# Mutations in a minibinder against a Chloroflexota thioredoxin-like domain

This site on a thioredoxin-like fold domain-containing protein from Chloroflexota posed a mixed chemical problem. A helix presented bulky hydrophobic side chains, while the neighboring loops combined small residues, leucines and aspartates with polar backbone groups. A binder had to cover the nonpolar surface without paying too much to strip water from the polar atoms beside it.

Target sequence: MRIQIVGAGCPACRNLEKDVRTWLAQQQVEAQVERVDDWVEIMTLGLLALPGLLIDGKLVLTGYPPKSKLDKTLHEACGIGTSWNNR

Starting binder, 81 residues: SDIKKEAKELKEKAEKALDEGKAEEKAEELEKEAEELLEKFAKEKGEEKLVKLFKEMMKKIKSPENKIEMIILAAGYIINS

Co-folded model of the target and the binder:
């Protein structure tokens, strides 16, 4: 699983990265976590709020999310012993 | 080049504004500086559509912090071009 934090490295971006890494450690999930700061790519995505969150190349969140929303998104993306098709 | 030097200075100003919690105070000034710099860059590189897209996006962004973050990213693009 590849997780990308999109933004300029501002406090909200750093906090989202921290929250994602904390969740991964608590759930014992291995993922590649990286930052993306390519302006043209970000403008092409049409992001009006930063940070952005991409999971395996798909934009799943924009703006700094409530913790419950981040947790749900990460649980769904990881498929921790569950199939998304059997939701 | 002069454009890359200006972009580095703009990026530093914008980063400082966020670090000091002065986004609302500084966003308008920094946006004007970014527009002027992008217009110079776009004229040199033939990328005038990027300036138009930047201006349209900046009008839609509500958060002064997000405006400054976009300015930082634009400056970085010029620096690395």

Initially, binder Leu38 (helix 2), Leu50 and Phe54 (helix 3), and Met70, Leu73, Ala74 and Tyr77 (helix 4) surrounded target Trp39. Binder Leu53 and Met57 met target Met43, and other side chains reached the target's Gly7–Cys10 and Gly46–Leu50 loops.

All structures and outcomes here were predicted by computation, and none was measured in the laboratory. Each trial mutated the best binder so far, called the template, and was compared with it.

Trial 1. L73D, in helix 4, was predicted to be harmful. Leucine had contacted target Ala8, Asp37, Trp39 and Ile42. Aspartate instead lay against target Gly7, Ala8 and Leu50 and hydrogen-bonded to Trp39 and the backbone of Ala8, Gly9 and Cys10, while binder Glu69, Ile72 and Tyr77 lost contacts. The new bonds apparently did not repay the loss of leucine's fit and the cost of desolvating a charge.

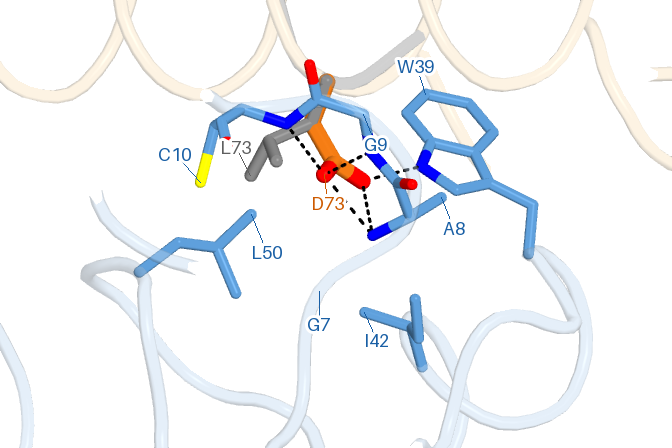
L73D with target Gly7, Ala8, Gly9, Cys10 and Trp39, the old binder overlaid on the new pose (old side chain gray, new orange, target residues blue). These views use one predicted model apiece and draw its polar contacts as dashes; the text follows the consensus of the predictions, so the two can differ.

Trial 2. L38Y and L53Y, in helices 2 and 3, were together expected to reduce affinity. The leucines had rested on target Trp39 and Met43, respectively. The mutant could not be placed reliably on the target, so crowding by the larger rings remained only a possibility.

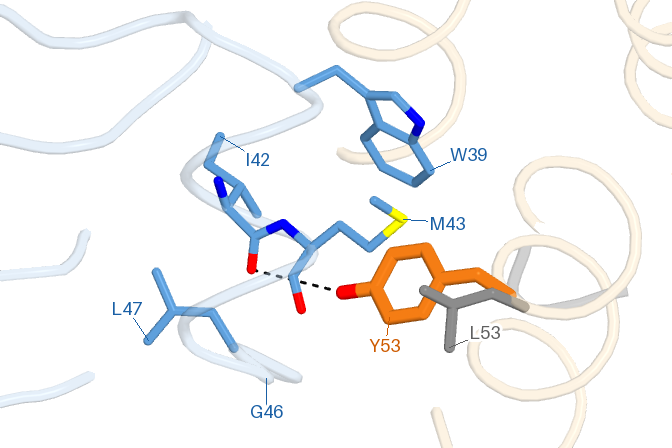
L53Y with target Trp39, Ile42, Met43 and Leu47.

Trial 3. L38Y alone was computed to be unfavorable. Tyrosine kept the contact with target Trp39 and added a hydrogen bond to it, and binder Met57 and Met70 gained contacts. These gains did not explain the result. Since this mutant had a defined pose, the uncertain placement in trial 2 probably involved L53Y.

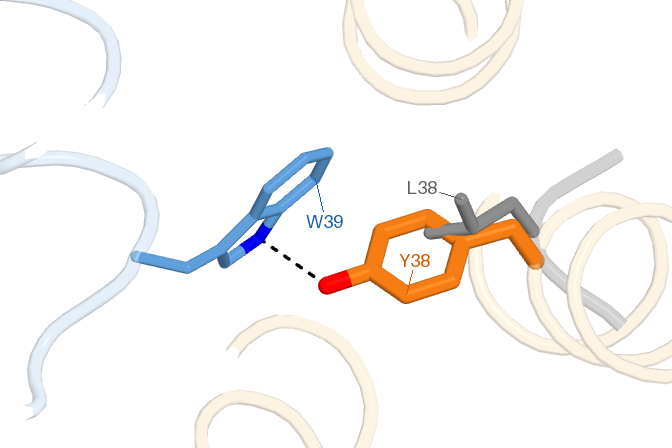
L38Y beside target Trp39.

Trial 4. With L73I, the modelled interface deteriorated. Isoleucine retained target Ala8, Trp39 and Ile42 but lost Asp37, although binder Asn66 and Met70 gained contact with target Leu50. Because the two side chains are similarly hydrophobic isomers, the result suggested that shape mattered here.

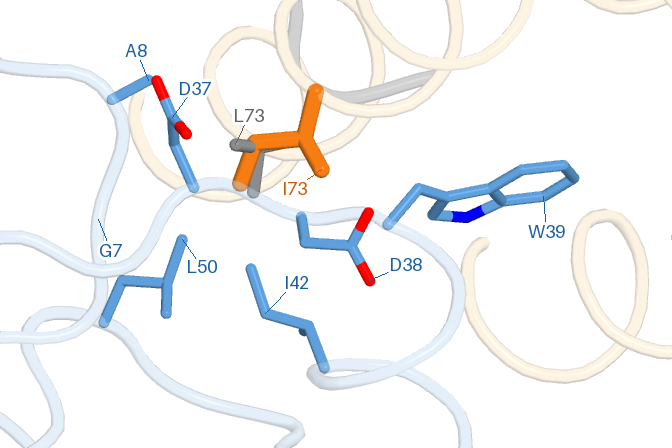
L73I among target Ala8, Asp37, Trp39 and Ile42.

Trial 5. The M70I mutant, altered in helix 4, was expected to be a weaker binder. Methionine had touched target Trp39, but no dependable arrangement emerged for the new complex. Isoleucine branches close to the backbone and may have fitted less readily than the flexible methionine.

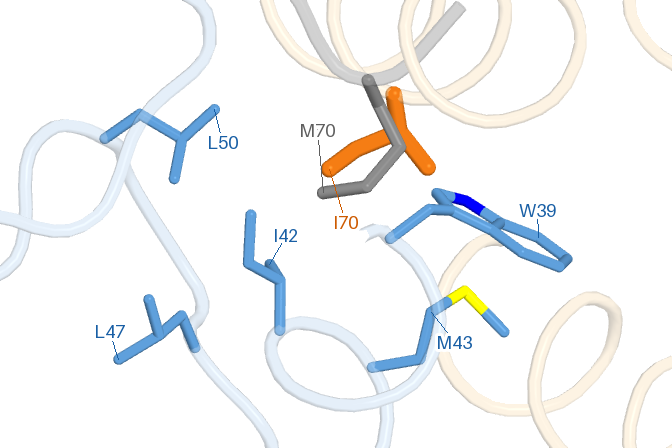
M70I with target Trp39, Ile42, Met43 and Leu50.

Trial 6. Y77W, late in helix 4, was predicted to be harmless but no improvement, and was not kept. Both rings lay against target Trp39 and Val40, so the larger indole found no additional partner.

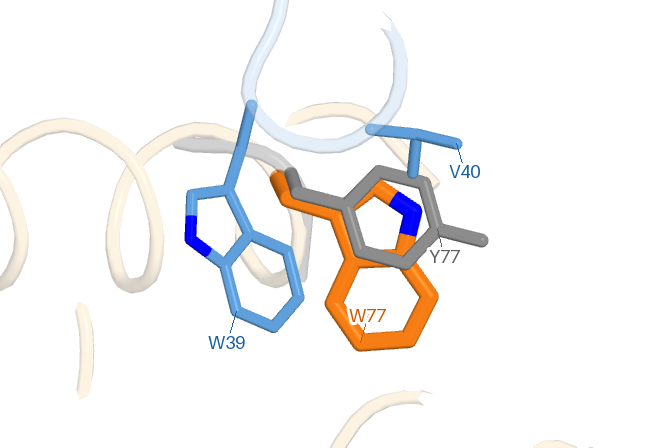
Y77W beside target Trp39 and Val40.

Trial 7. I61T, in the loop between helices 3 and 4, was computed to be unfavorable. Isoleucine had contacted target Leu48. A smaller, more polar residue might have covered that leucine less well, but the mutant's position was too uncertain to tell.

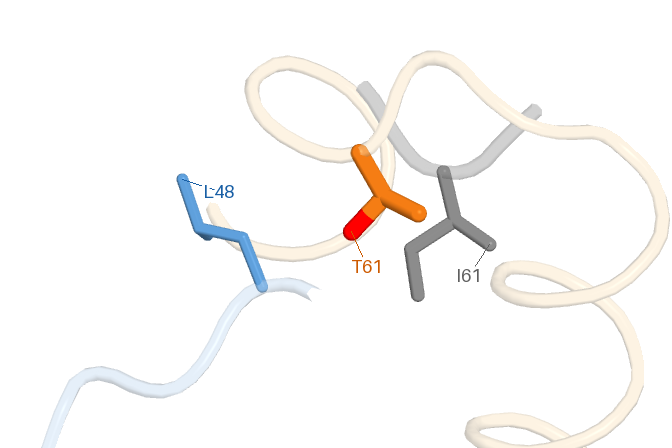
I61T near target Leu48.

Trial 8. L38I and N66S, in helices 2 and 4, were together expected to enhance affinity, and both entered the template. Isoleucine preserved the contact with target Trp39. Serine touched target Ala49, as asparagine had, and added a hydrogen bond to the backbone of target Leu50. A short hydroxyl side chain satisfying the loop backbone was a plausible source of the gain, although neither mutation was tested alone.

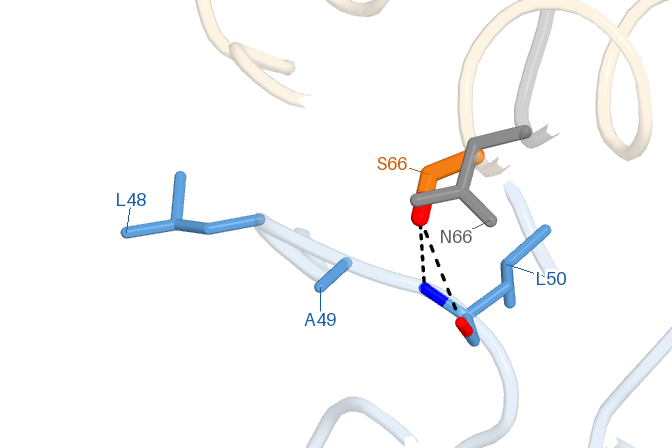
N66S with target Leu48, Ala49 and Leu50.

Trial 9. F54H, in helix 3, was predicted to be helpful and was carried forward. Histidine stayed against target Trp39, while binder Leu50 gained contact with target Val40 and binder Met70 with target Ile42. The smaller, more polar ring may have let nearby side chains settle closer to the target helix.

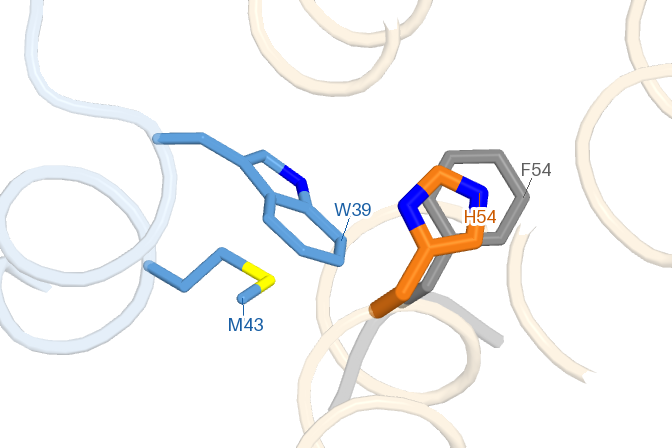
F54H beside target Trp39 and Met43.

Trial 10. With L73M, the modelled interface deteriorated sharply. Methionine met the same target residues as leucine did in this template: Gly7, Ala8, Asp37, Trp39 and Ile42. Binder His54 gained a hydrogen bond to target Trp39, and binder Leu18 lost target Cys10. These shifts hardly explained so large a penalty, which again suggested a preference for leucine's particular shape.

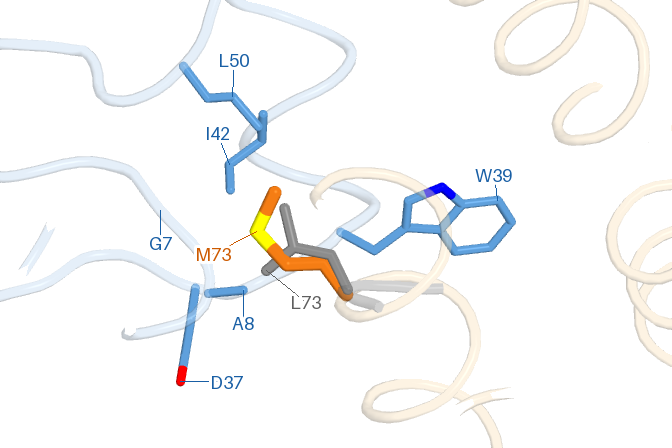
L73M among target Gly7, Ala8, Asp37, Trp39 and Ile42.

Trial 11. L53I, in helix 3, was computed to be neutral, and the template stood. Either isomer contacted target Met43, suggesting that this position was less sensitive to branching than binder position 73.

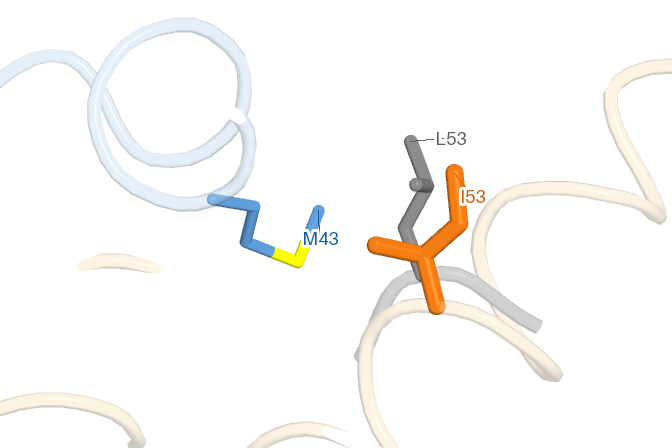
L53I beside target Met43.

Trial 12. L18I and I72L, in helices 1 and 4, were expected to leave affinity about unchanged and were not adopted. Binder residue 18 shifted from target Cys10 to Pro11, while residue 72 stayed on target Ala8. Binder Glu69 gained target Ala8, and binder Met70 lost target Ile42. The paired isomer swaps seemed only to redistribute the packing.

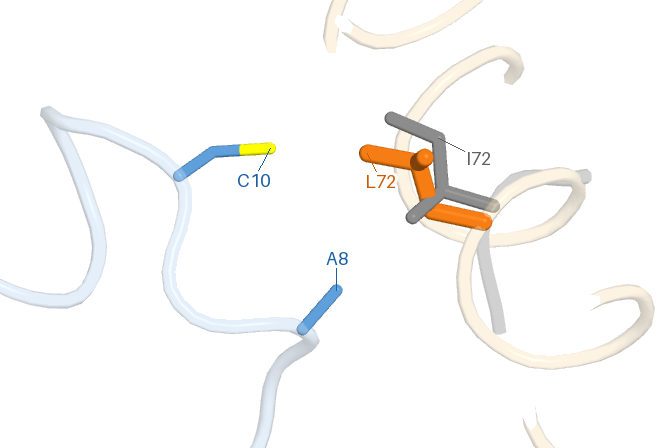
I72L with target Ala8 and Cys10.

Trial 13. The design carrying M70F and A74V, both in helix 4, was expected to be a much weaker binder. Phenylalanine kept methionine's contacts in this template, target Ile42 and Leu50, and valine remained on target Trp39. Binder Leu50, however, lost target Val40. The added bulk may have held the helices apart, but the effect could not be assigned to either mutation.

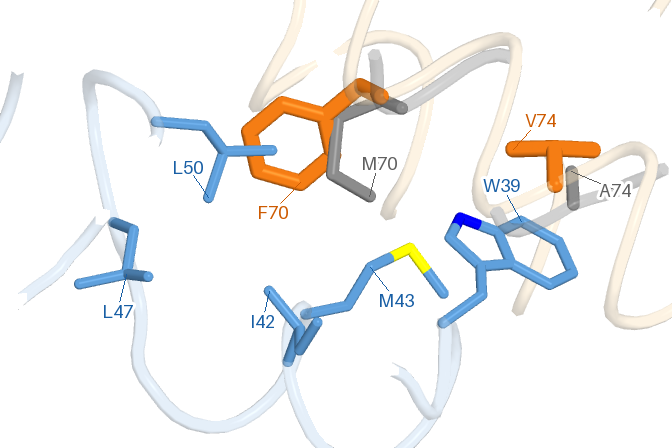
M70F and A74V with target Trp39, Ile42, Met43 and Leu50.

Trial 14. With M57N, in helix 3, the modelled interface improved, and this design became the template. Methionine had lain against target Met43 and Leu47. Asparagine gave up Leu47 but still touched Met43 and hydrogen-bonded to its backbone. Backbone groups near a helix end often lack partners, and satisfying one probably outweighed the lost nonpolar contact.

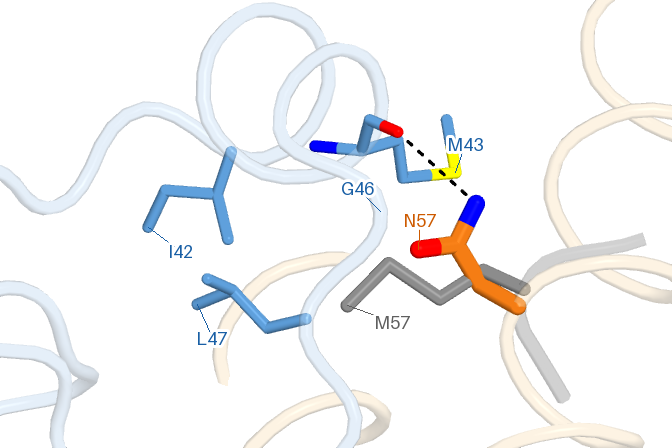
M57N with target Ile42, Met43, Gly46 and Leu47.

Trial 15. I61M combined with L73I was predicted to be harmful. Binder Ile61 had only grazed target Leu47 and Leu48, whereas methionine settled against Leu47 and Leu50. Isoleucine at binder position 73 again lost target Asp37, and binder Leu18 and Leu50 lost target Cys10 and Val40, respectively. Trial 4 made L73I the likelier cause, leaving the effect of I61M unresolved.

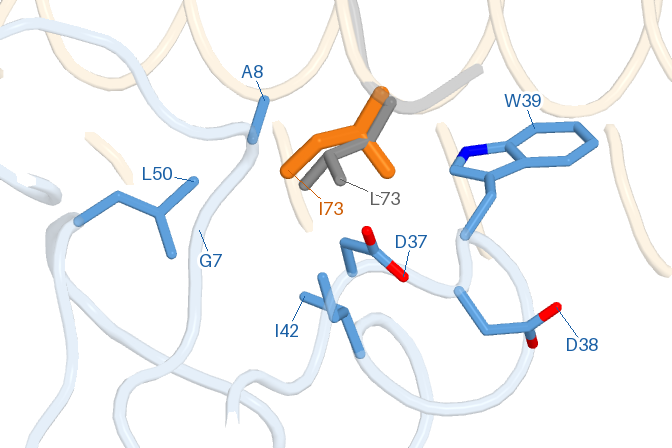
L73I with target Gly7, Ala8, Asp37, Trp39 and Ile42.

Trial 16. E69Q and I72T, both in helix 4, left the modelled interface about as good as before and were not retained. Glutamine kept glutamate's contacts with target Cys10 and Leu50, but the backbone hydrogen bond moved from target Ala8 to Leu50. Threonine, like isoleucine, touched target Ala8. Neither the charge nor the larger hydrophobic group seemed essential, though their effects could have cancelled.

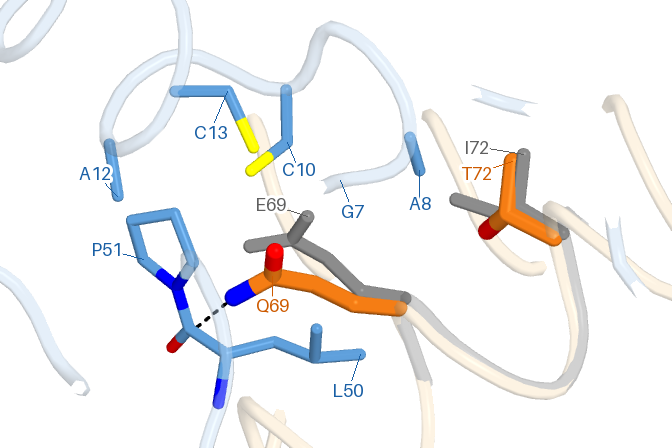
E69Q and I72T with target Ala8, Cys10, Cys13 and Leu50.

Trial 17. A75S, in helix 4, was predicted to be harmless, and the template was unchanged. Neither residue made lasting contact with the target, which probably explained why the added hydroxyl mattered little.

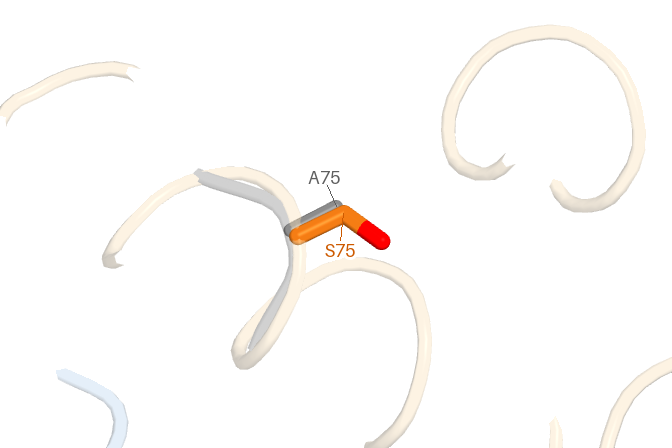
A75S, with no target residue near enough to be drawn.

Trial 18. K60E and L73T, in helices 3 and 4, were jointly expected to reduce affinity. Lysine had rested on target Leu48, which the shorter glutamate scarcely reached. Threonine kept target Ala8, Trp39 and Ile42 but lost Gly7 and Asp37. Both mutations reduced packing, so either could have contributed.

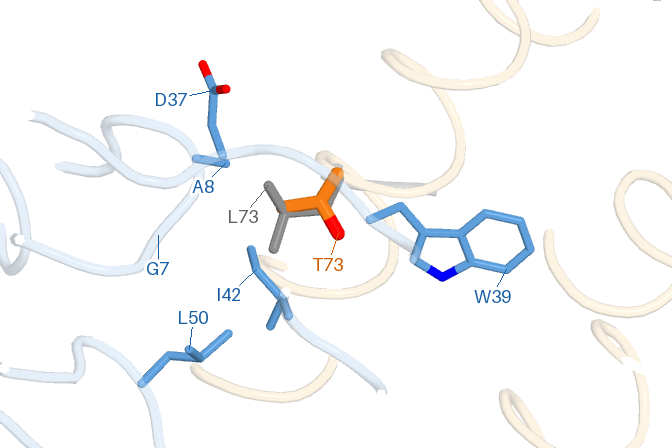
L73T among target Gly7, Ala8, Asp37, Trp39 and Ile42.

Trial 19. D19E, in helix 1, was computed to be neutral and was not kept. The charge was conserved, and neither side chain engaged the target consistently.

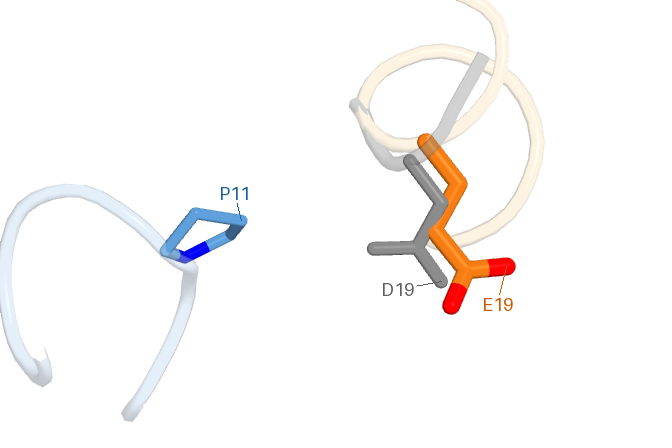
D19E with target Pro11.

The best design overall was the template from trial 14, carrying L38I, F54H, M57N and N66S. It was expected to be a much stronger binder than the starting design, and its interface was predicted with confidence.

Final binder: SDIKKEAKELKEKAEKALDEGKAEEKAEELEKEAEELIEKFAKEKGEEKLVKLHKENMKKIKSPESKIEMIILAAGYIINS

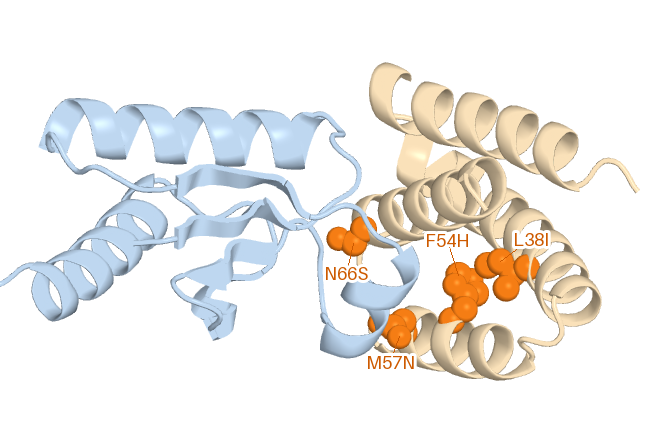
The final complex, with the target pale blue, the binder pale orange and the side chains that differ from the start as orange spheres.

Overall, the predictions favored a closely fitted, mostly nonpolar enclosure around target Trp39. Binder Leu73 spanned that tryptophan, target Ile42 and Asp37, and the Gly7–Ala8 segment, and every design that replaced it fared worse. The best enclosure also used binder Ile38 and Leu50, flexible Met70, small Ala74, histidine rather than phenylalanine at 54, and an aromatic ring at 77. Either leucine or isoleucine at binder position 53 served against target Met43.

Around this core, the predictions favored short polar side chains that reached the target backbone: binder Asn57 at target Met43 and, on the evidence of a paired mutation, binder Ser66 at target Leu50. Binder positions 18, 19, 69, 72 and 75 tolerated the changes tried. The models disfavored tyrosine at binder position 38, threonine at 61, isoleucine at 70, and added bulk at 70 and 74 together. Extra hydrogen bonds did not rescue unfavorable substitutions around target Trp39, and accompanied predicted gains only where the nonpolar core stayed in place.